# Substitutions in a minibinder against a NO VEIN domain protein

The target was the Protein NO VEIN C-terminal domain-containing protein from Pinguiochrysidaceae.

Target sequence: MGLGSGLDPRDKWKLGRWGEALVYEVLLARAAPGAKVRWMNAIEETRAPYDLLVETPEGNGRWRTTFIEVKTTAHPDKNVFEVSPAEYEFFQTGFQGGGSGNFHLYRVYANLAGAAGGVPRPRIVVVTDVARALELKAVKLCLAVMR

Starting minibinder sequence: MSNDLKDKLKGLNVSIEIPKDAPPIPPKLKKEIEKKIKDFSSKMQSYNARELAKETREFGIDIKKAFKENGLDAKIDIVLQLSSFKNLQ

Predicted starting complex, target first:
Amino acid sequence: MGLGSGLDPRDKWKLGRWGEALVYEVLLARAAPGAKVRWMNAIEETRAPYDLLVETPEGNGRWRTTFIEVKTTAHPDKNVFEVSPAEYEFFQTGFQGGGSGNFHLYRVYANLAGAAGGVPRPRIVVVTDVARALELKAVKLCLAVMR
Amino acid sequence: MSNDLKDKLKGLNVSIEIPKDAPPIPPKLKKEIEKKIKDFSSKMQSYNARELAKETREFGIDIKKAFKENGLDAKIDIVLQLSSFKNLQ
Repeated sequence: MGLGSGLDPRDKWKLGRWGEALVYEVLLARAAPGAKVRWMNAIEETRAPYDLLVETPEGNGRWRTTFIEVKTTAHPDKNVFEVSPAEYEFFQTGFQGGGSGNFHLYRVYANLAGAAGGVPRPRIVVVTDVARALELKAVKLCLAVMR
Repeated sequence: MSNDLKDKLKGLNVSIEIPKDAPPIPPKLKKEIEKKIKDFSSKMQSYNARELAKETREFGIDIKKAFKENGLDAKIDIVLQLSSFKNLQ
């Protein structure tokens, strides 16, 4: 499936799927030999607490698993995004006891405006340890009050 | 309160955003919330990852309780903010 196959990133729900598909293709292109990439929502929406996972062989019959959450925006500089309480917990402590480094954030800026010719130029920011990024103030916690 | 609270909290690792279309909150509650935010922000600097996850959840419950004691029902959304792209890329 190609990035432009019927998906329009300007539609909010399609934008999320577009961003996941982009990350899926990037991971496939850059995966280590023998690694497996799974996109949880490729066929249908699931209730999985992550969007993708990567299984990387360790050379002794064991596998290391990385869980990935994708947060996509149509805006070129919108650095804020909501996370669910479960996602926040997984960013802090990891998924399935794996520590904060096993649950990665991929922030996708679709960047649809722009170059002559209208070709999207997406940009991806990867945070491989959100808990550490919070300690280093590379990521800031905000709590939005809704009434 | 949203812009005013945001200005007072500039430079902290934690902020609370009130939607512009929300009714104004009572001044006494506003001051209470500002204090709770400042106290939490100062303590979070010492938390490890597990403590931060737990204490953030408890902080949200505490804020929600303060609103409820003033007759207001509130939902707390967790929002993350990345630093400048130049610093992350």

All structures and binding outcomes described here were computed predictions, and none was measured.

## 1. I18L+R57M+V79F

Relative to the starting design, I18L+R57M+V79F probably bound better, according to the prediction, and was carried forward. In the binder's third strand, Phe79 kept valine's contacts with target Val80 and Glu82 and added Phe81. In its second helix, Met57 reached target Tyr88 and Glu89, where arginine had no stable partner. Binder residue 18 traded target Val145 for Arg147. Broader packing may explain the gain, but no single substitution could be credited.

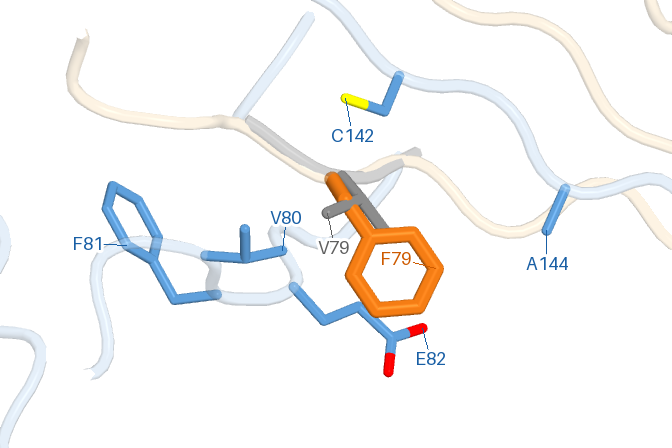
V79F beside target Val80, Phe81 and Glu82, with the old side chain gray, the new one orange and target residues blue. These views use one predicted model apiece and draw its polar contacts as dashes; the discussion ignores those that don't recur across predictions.

## 2. F79I

In a word, the predicted binding of F79I against the best design so far was worse. Isoleucine preserved the backbone hydrogen bond to target Cys142 but lost the ring's contacts with Phe81 and Glu82. A broad aromatic side chain probably covered these target strands better than a compact, branched one. The binder kept Phe79.

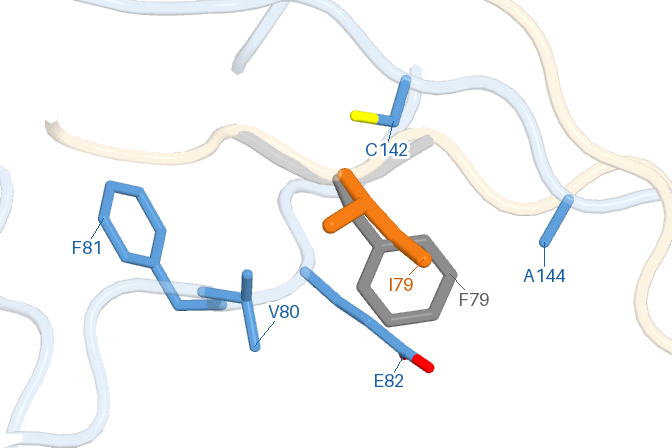
F79I beside target Val80, Phe81, Glu82 and Cys142.

## 3. M1L+K10I

Next to the best design so far, the M1L+K10I candidate was predicted to bind worse and was dropped. Neither original loop residue had held a stable target contact. Afterwards, binder Leu1 only grazed target Lys137, Ile10 found no partner, and binder Met57 lost target Glu89. These small changes did not clearly explain the result.

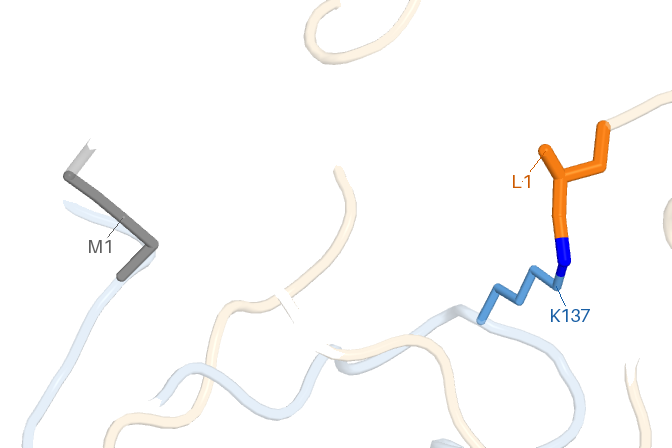
M1L near target Lys137, with the old binder laid onto the new pose.

## 4. G11D+S15E

G11D+S15E on the binder sent predicted binding down from the best design so far and was discarded. In the second strand, Glu15 retained serine's backbone hydrogen bonds to target Leu143 and Val145. In the preceding loop, however, Asp11 lost glycine's backbone bond to target Leu141. Binder Thr56 also lost target Tyr88. Glycine permits unusual backbone angles, which this loop may have needed.

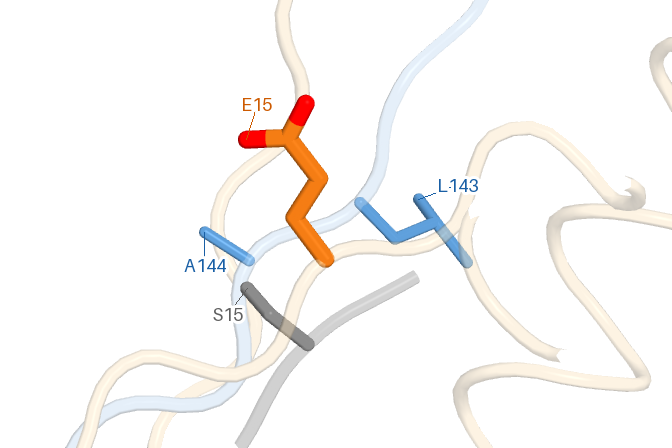
S15E beside target Leu143 and Ala144.

## 5. D77K

The prediction for D77K was a probable gain in affinity, making it the best design so far. Asp77, in the binder's third strand, had placed a negative charge near target Glu82. Lysine kept the backbone hydrogen bond to target Ala144 and lay against Glu82 and Met146. The benefit likely came from removing repulsion and adding a longer side chain for packing.

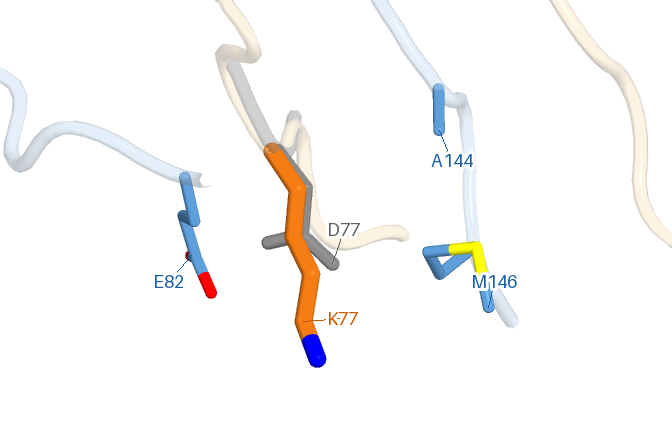
D77K beside target Glu82, Ala144 and Met146.

## 6. L9I+F40G

Relative to the best design so far, L9I+F40G was predicted to bind far worse and was rejected. Binder position 9, in the first strand, had no lasting target contact in either form. Phe40, in the first helix, had rested against target Leu143, a contact glycine could not supply. Removing the ring may have both opened a hydrophobic cavity and loosened the helix.

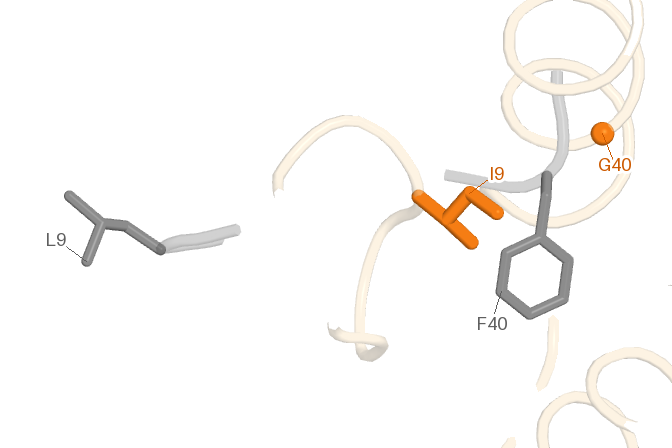
L9I+F40G, with the old binder laid onto the new pose and no target residue close enough to draw.

## 7. T56I+M57R+F79V

In a word, the predicted effect of T56I+M57R+F79V was neutral, so the best design so far stood. Binder Val79 lost the ring's packing but kept its backbone bond to target Cys142. Arg57 exchanged methionine's packing on target Pro85, Tyr88 and Glu89 for a salt bridge to Glu89. Ile56 gave up threonine's hydrogen bond to target Tyr88 but added contact with Leu141. Gains and losses may have roughly cancelled.

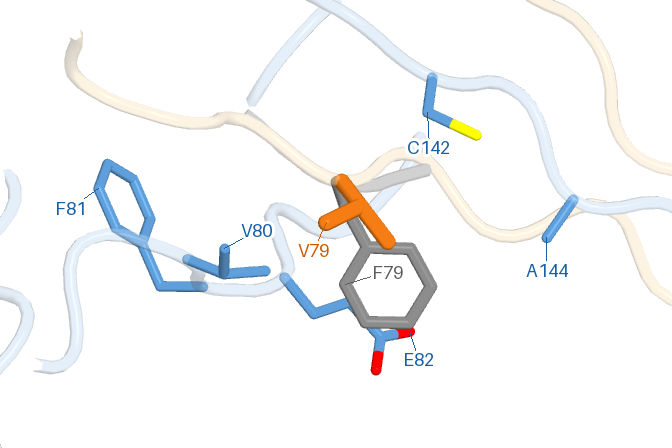
F79V beside target Val80, Phe81, Glu82 and Cys142.

## 8. M57R+E69K+F79V

Next to the best design so far, M57R+E69K+F79V bound far worse in the prediction and was set aside. Binder Arg57 again paired with target Glu89, and Val79 packed only against target Cys142. Position 69, in the second helix, had no stable target contact before or after. The contrast with candidate 7 suggested that Ile56 had compensated there, or that Lys69 did indirect harm here.

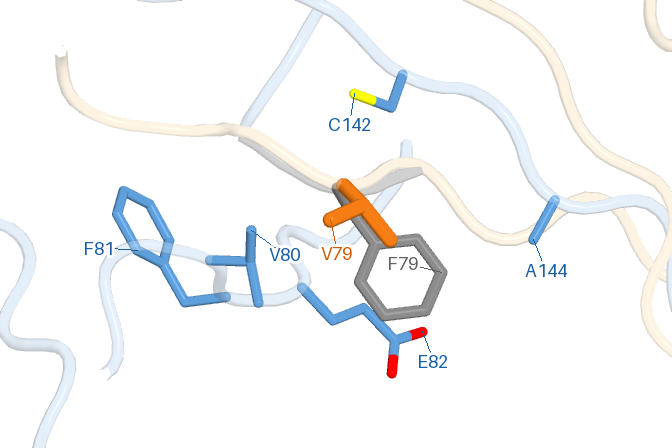
F79V with target Val80, Phe81, Cys142 and Ala144.

## 9. L82A+F85P+Q89L

With L82A+F85P+Q89L in the binder's tail, predicted binding fell below that of the best design so far, which was retained. Ala82 still bonded to the backbone of target Asn79 but lost leucine's packing on Phe81, Arg107 and Val125. Leu89 replaced glutamine's hydrogen bond to target Val126 with contacts to Val26 and Ile124. Binder position 85 had no steady partner either way. Shortening residue 82 was a plausible cause, though not an isolated one.

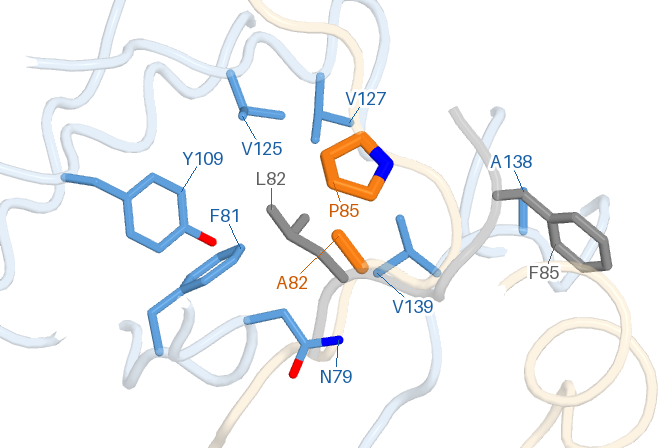
L82A+F85P near target Asn79, Phe81, Val125 and Val139.

## 10. F67Q

The prediction for F67Q was a probable large loss in affinity from the best design so far, and it was not kept. Phe67, in the binder's second helix, had covered target Val145 and Arg147, whereas glutamine only brushed Val145. Binder Pro23 and Ile25 also lost target Arg147. A polar amide was presumably a poor replacement for a large nonpolar ring.

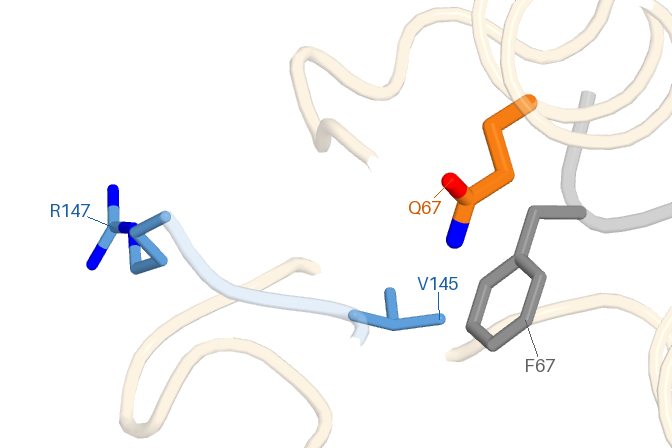
F67Q beside target Val145 and Arg147.

## 11. L18I+Y47F+I63L

Relative to the best design so far, L18I+Y47F+I63L was expected to bind worse and was dropped. Binder Leu18 and Ile63 had met target Val145 from the second strand and second helix. Ile18 scarcely reached it, and Leu63 lost steady contact, which loop position 47 never had. Since leucine and isoleucine are the same size, branching may have mattered around this valine.

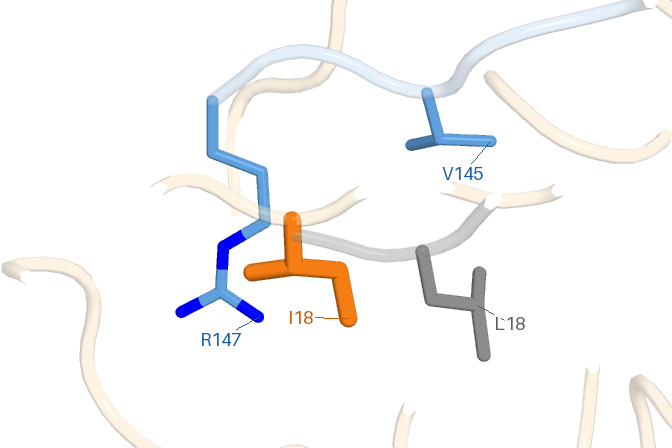
L18I near target Val145 and Arg147, with the old binder laid onto the new pose.

## 12. F67L

Put briefly, modelled binding for F67L was far worse than for the best design so far, so Phe67 stayed. Like glutamine, leucine lost target Arg147 and made only marginal contact with Val145. Hydrophobicity alone therefore seemed insufficient, and the position probably needed the reach and flat shape of phenylalanine.

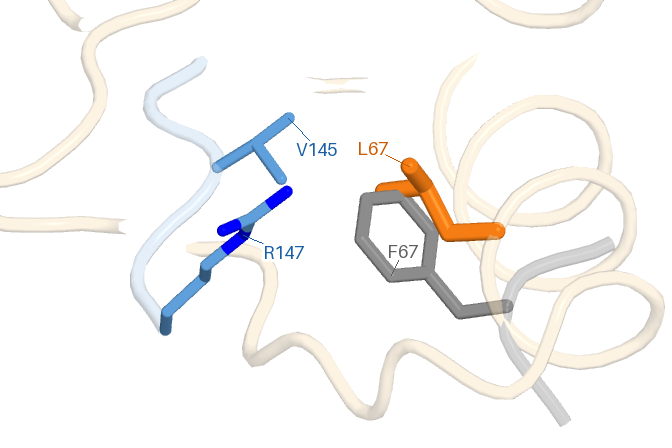
F67L beside target Val145 and Arg147.

## 13. P19A+L80M

Next to the best design so far, the P19A+L80M candidate was predicted to bind far worse and was rejected. In the binder's loop, Ala19 lost proline's packing against target Met146. In its third strand, Met80 still met target Phe81, Val83, Phe91 and Val139, but no longer Leu141. A looser loop, a poorer fit in this hydrophobic pocket, or both could have been responsible.

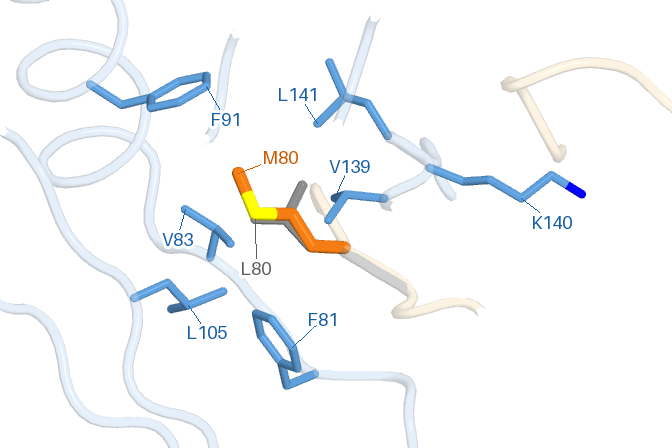
L80M among target Phe81, Val83, Phe91, Val139 and Leu141.

## 14. K77D+F79V+Q81P

K77D+F79V+Q81P sent computed binding far below that of the best design so far and was discarded. The original residues had formed backbone hydrogen bonds with target Ala144, Cys142 and Lys140. The binder now adopted a different pose, with Asp77 forming a salt bridge to target Arg38. Proline lacks a backbone amide hydrogen and may have broken the strand pairing, compounded by the missing ring and the restored negative charge.

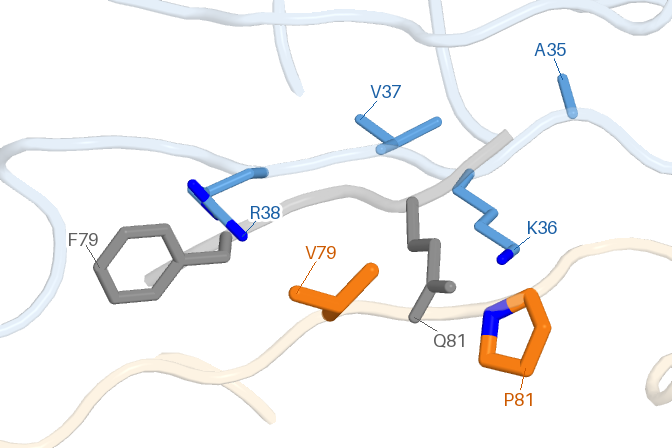
F79V+Q81P near target Ala35, Lys36, Val37 and Arg38, with the old binder laid onto the new pose.

## 15. F67W+Q81R+L82G

The prediction for F67W+Q81R+L82G was a probable loss in affinity, leaving the best design so far in place. The pose shifted, and binder Trp67 kept target Val145 but lost Arg147. Arg81 brought a positive charge near target Lys140, where glutamine had made a backbone bond. Gly82 gave up leucine's packing and its bond to target Asn79. Repulsion and lost packing may both have contributed.

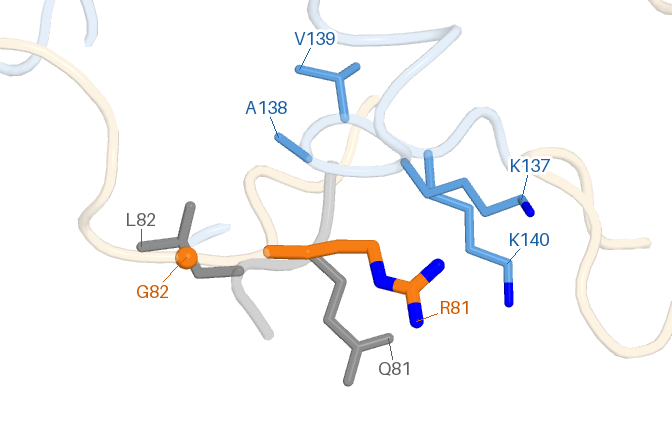
Q81R+L82G near target Ala138 and Lys140, with the old binder laid onto the new pose.

## 16. M57R+K77D+F79V

Relative to the best design so far, M57R+K77D+F79V was predicted to bind far worse and was not kept. The replaced residues had packed against target Tyr88, Glu82 and Phe81, among others. The new complex could not be modelled reliably, so its contacts offered no explanation. The result was consistent with the earlier single substitutions favoring binder Lys77 and Phe79.

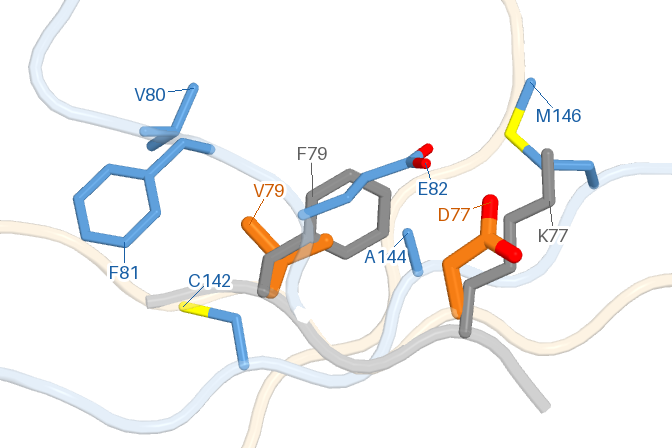
F79V+K77D with target Val80, Glu82, Cys142 and Met146.

## 17. K10D+A49S

In a word, predicted binding for K10D+A49S was better, and it became the best design so far. In the second helix, Ser49 kept alanine's packing on target Ala131 and Glu135, while its hydroxyl bonded to Glu135 and the backbone of Gln92. Loop residue Asp10 lightly touched target Lys137, where lysine had no steady partner. Either the added hydrogen bonding or the more complementary charge could have helped.

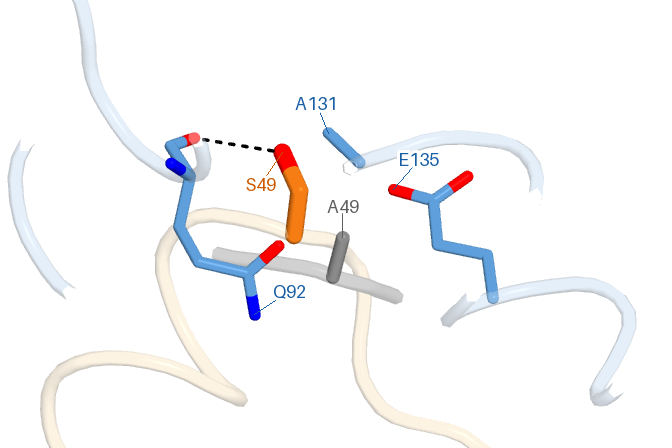
A49S beside target Gln92, Ala131 and Glu135.

## 18. K6D+K8D+Q81D

K6D+K8D+Q81D on the binder raised predicted binding above that of the best design so far and was kept. Neither first-strand lysine had held a stable target contact. Asp8 now formed a salt bridge with target Lys140, while Asp6 remained unpartnered. Asp81 preserved glutamine's contact with target Val80 and backbone bond to Lys140. Added negative charge near this lysine probably helped, even though binder Ser49 lost its side-chain bond to target Glu135.

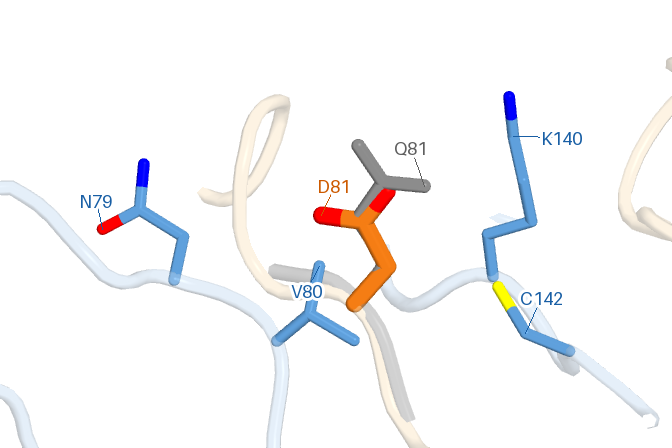
Q81D beside target Asn79, Val80, Lys140 and Cys142.

## The resulting design

Candidate 18 was the overall best, predicted to bind far better than the start. It carried K6D+K8D+K10D+I18L+A49S+R57M+D77K+V79F+Q81D.

Final sequence: MSNDLDDDLDGLNVSIELPKDAPPIPPKLKKEIEKKIKDFSSKMQSYNSRELAKETMEFGIDIKKAFKENGLDAKIKIFLDLSSFKNLQ

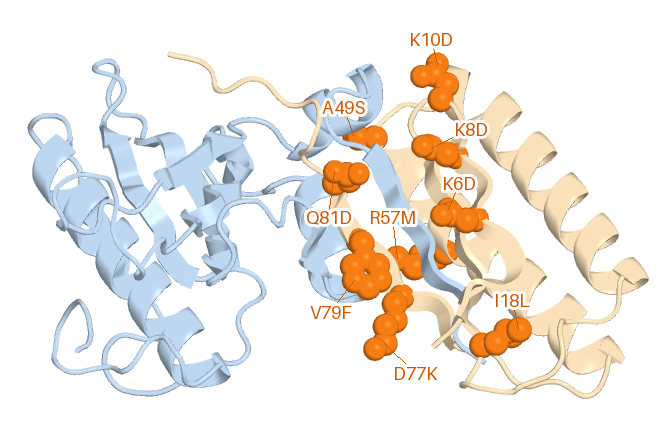
The whole final complex, with the target pale blue, the binder pale orange and side chains that differ from the start as orange spheres.

## What this target wanted from a binder

The predictions favored a binder whose second and third strands made backbone hydrogen bonds along target Lys140 to Arg147, with the third also pairing with target Phe81 and Val83. On this framework, single substitutions supported phenylalanine at binder position 67, against target Val145 and Arg147, phenylalanine at 79, across target Val80 to Glu82, and lysine over aspartate at 77, beside target Glu82.

Combined substitutions gave less certain support to binder Leu18, Pro19, Phe40, Met57, Ile63, Leu80 and Leu82 for nonpolar packing, Gly11 for loop geometry, and Ser49 for hydrogen bonding. They also favored acidic side chains near target Lys137 and Lys140.

The predictions argued against placing like charges beside target Glu82 or Lys140, putting proline in a pairing strand, and shrinking the hydrophobic side chains at the interface. Around target Val145, even conservative exchanges accompanied weaker predicted binding, suggesting that shape mattered as well as hydrophobicity.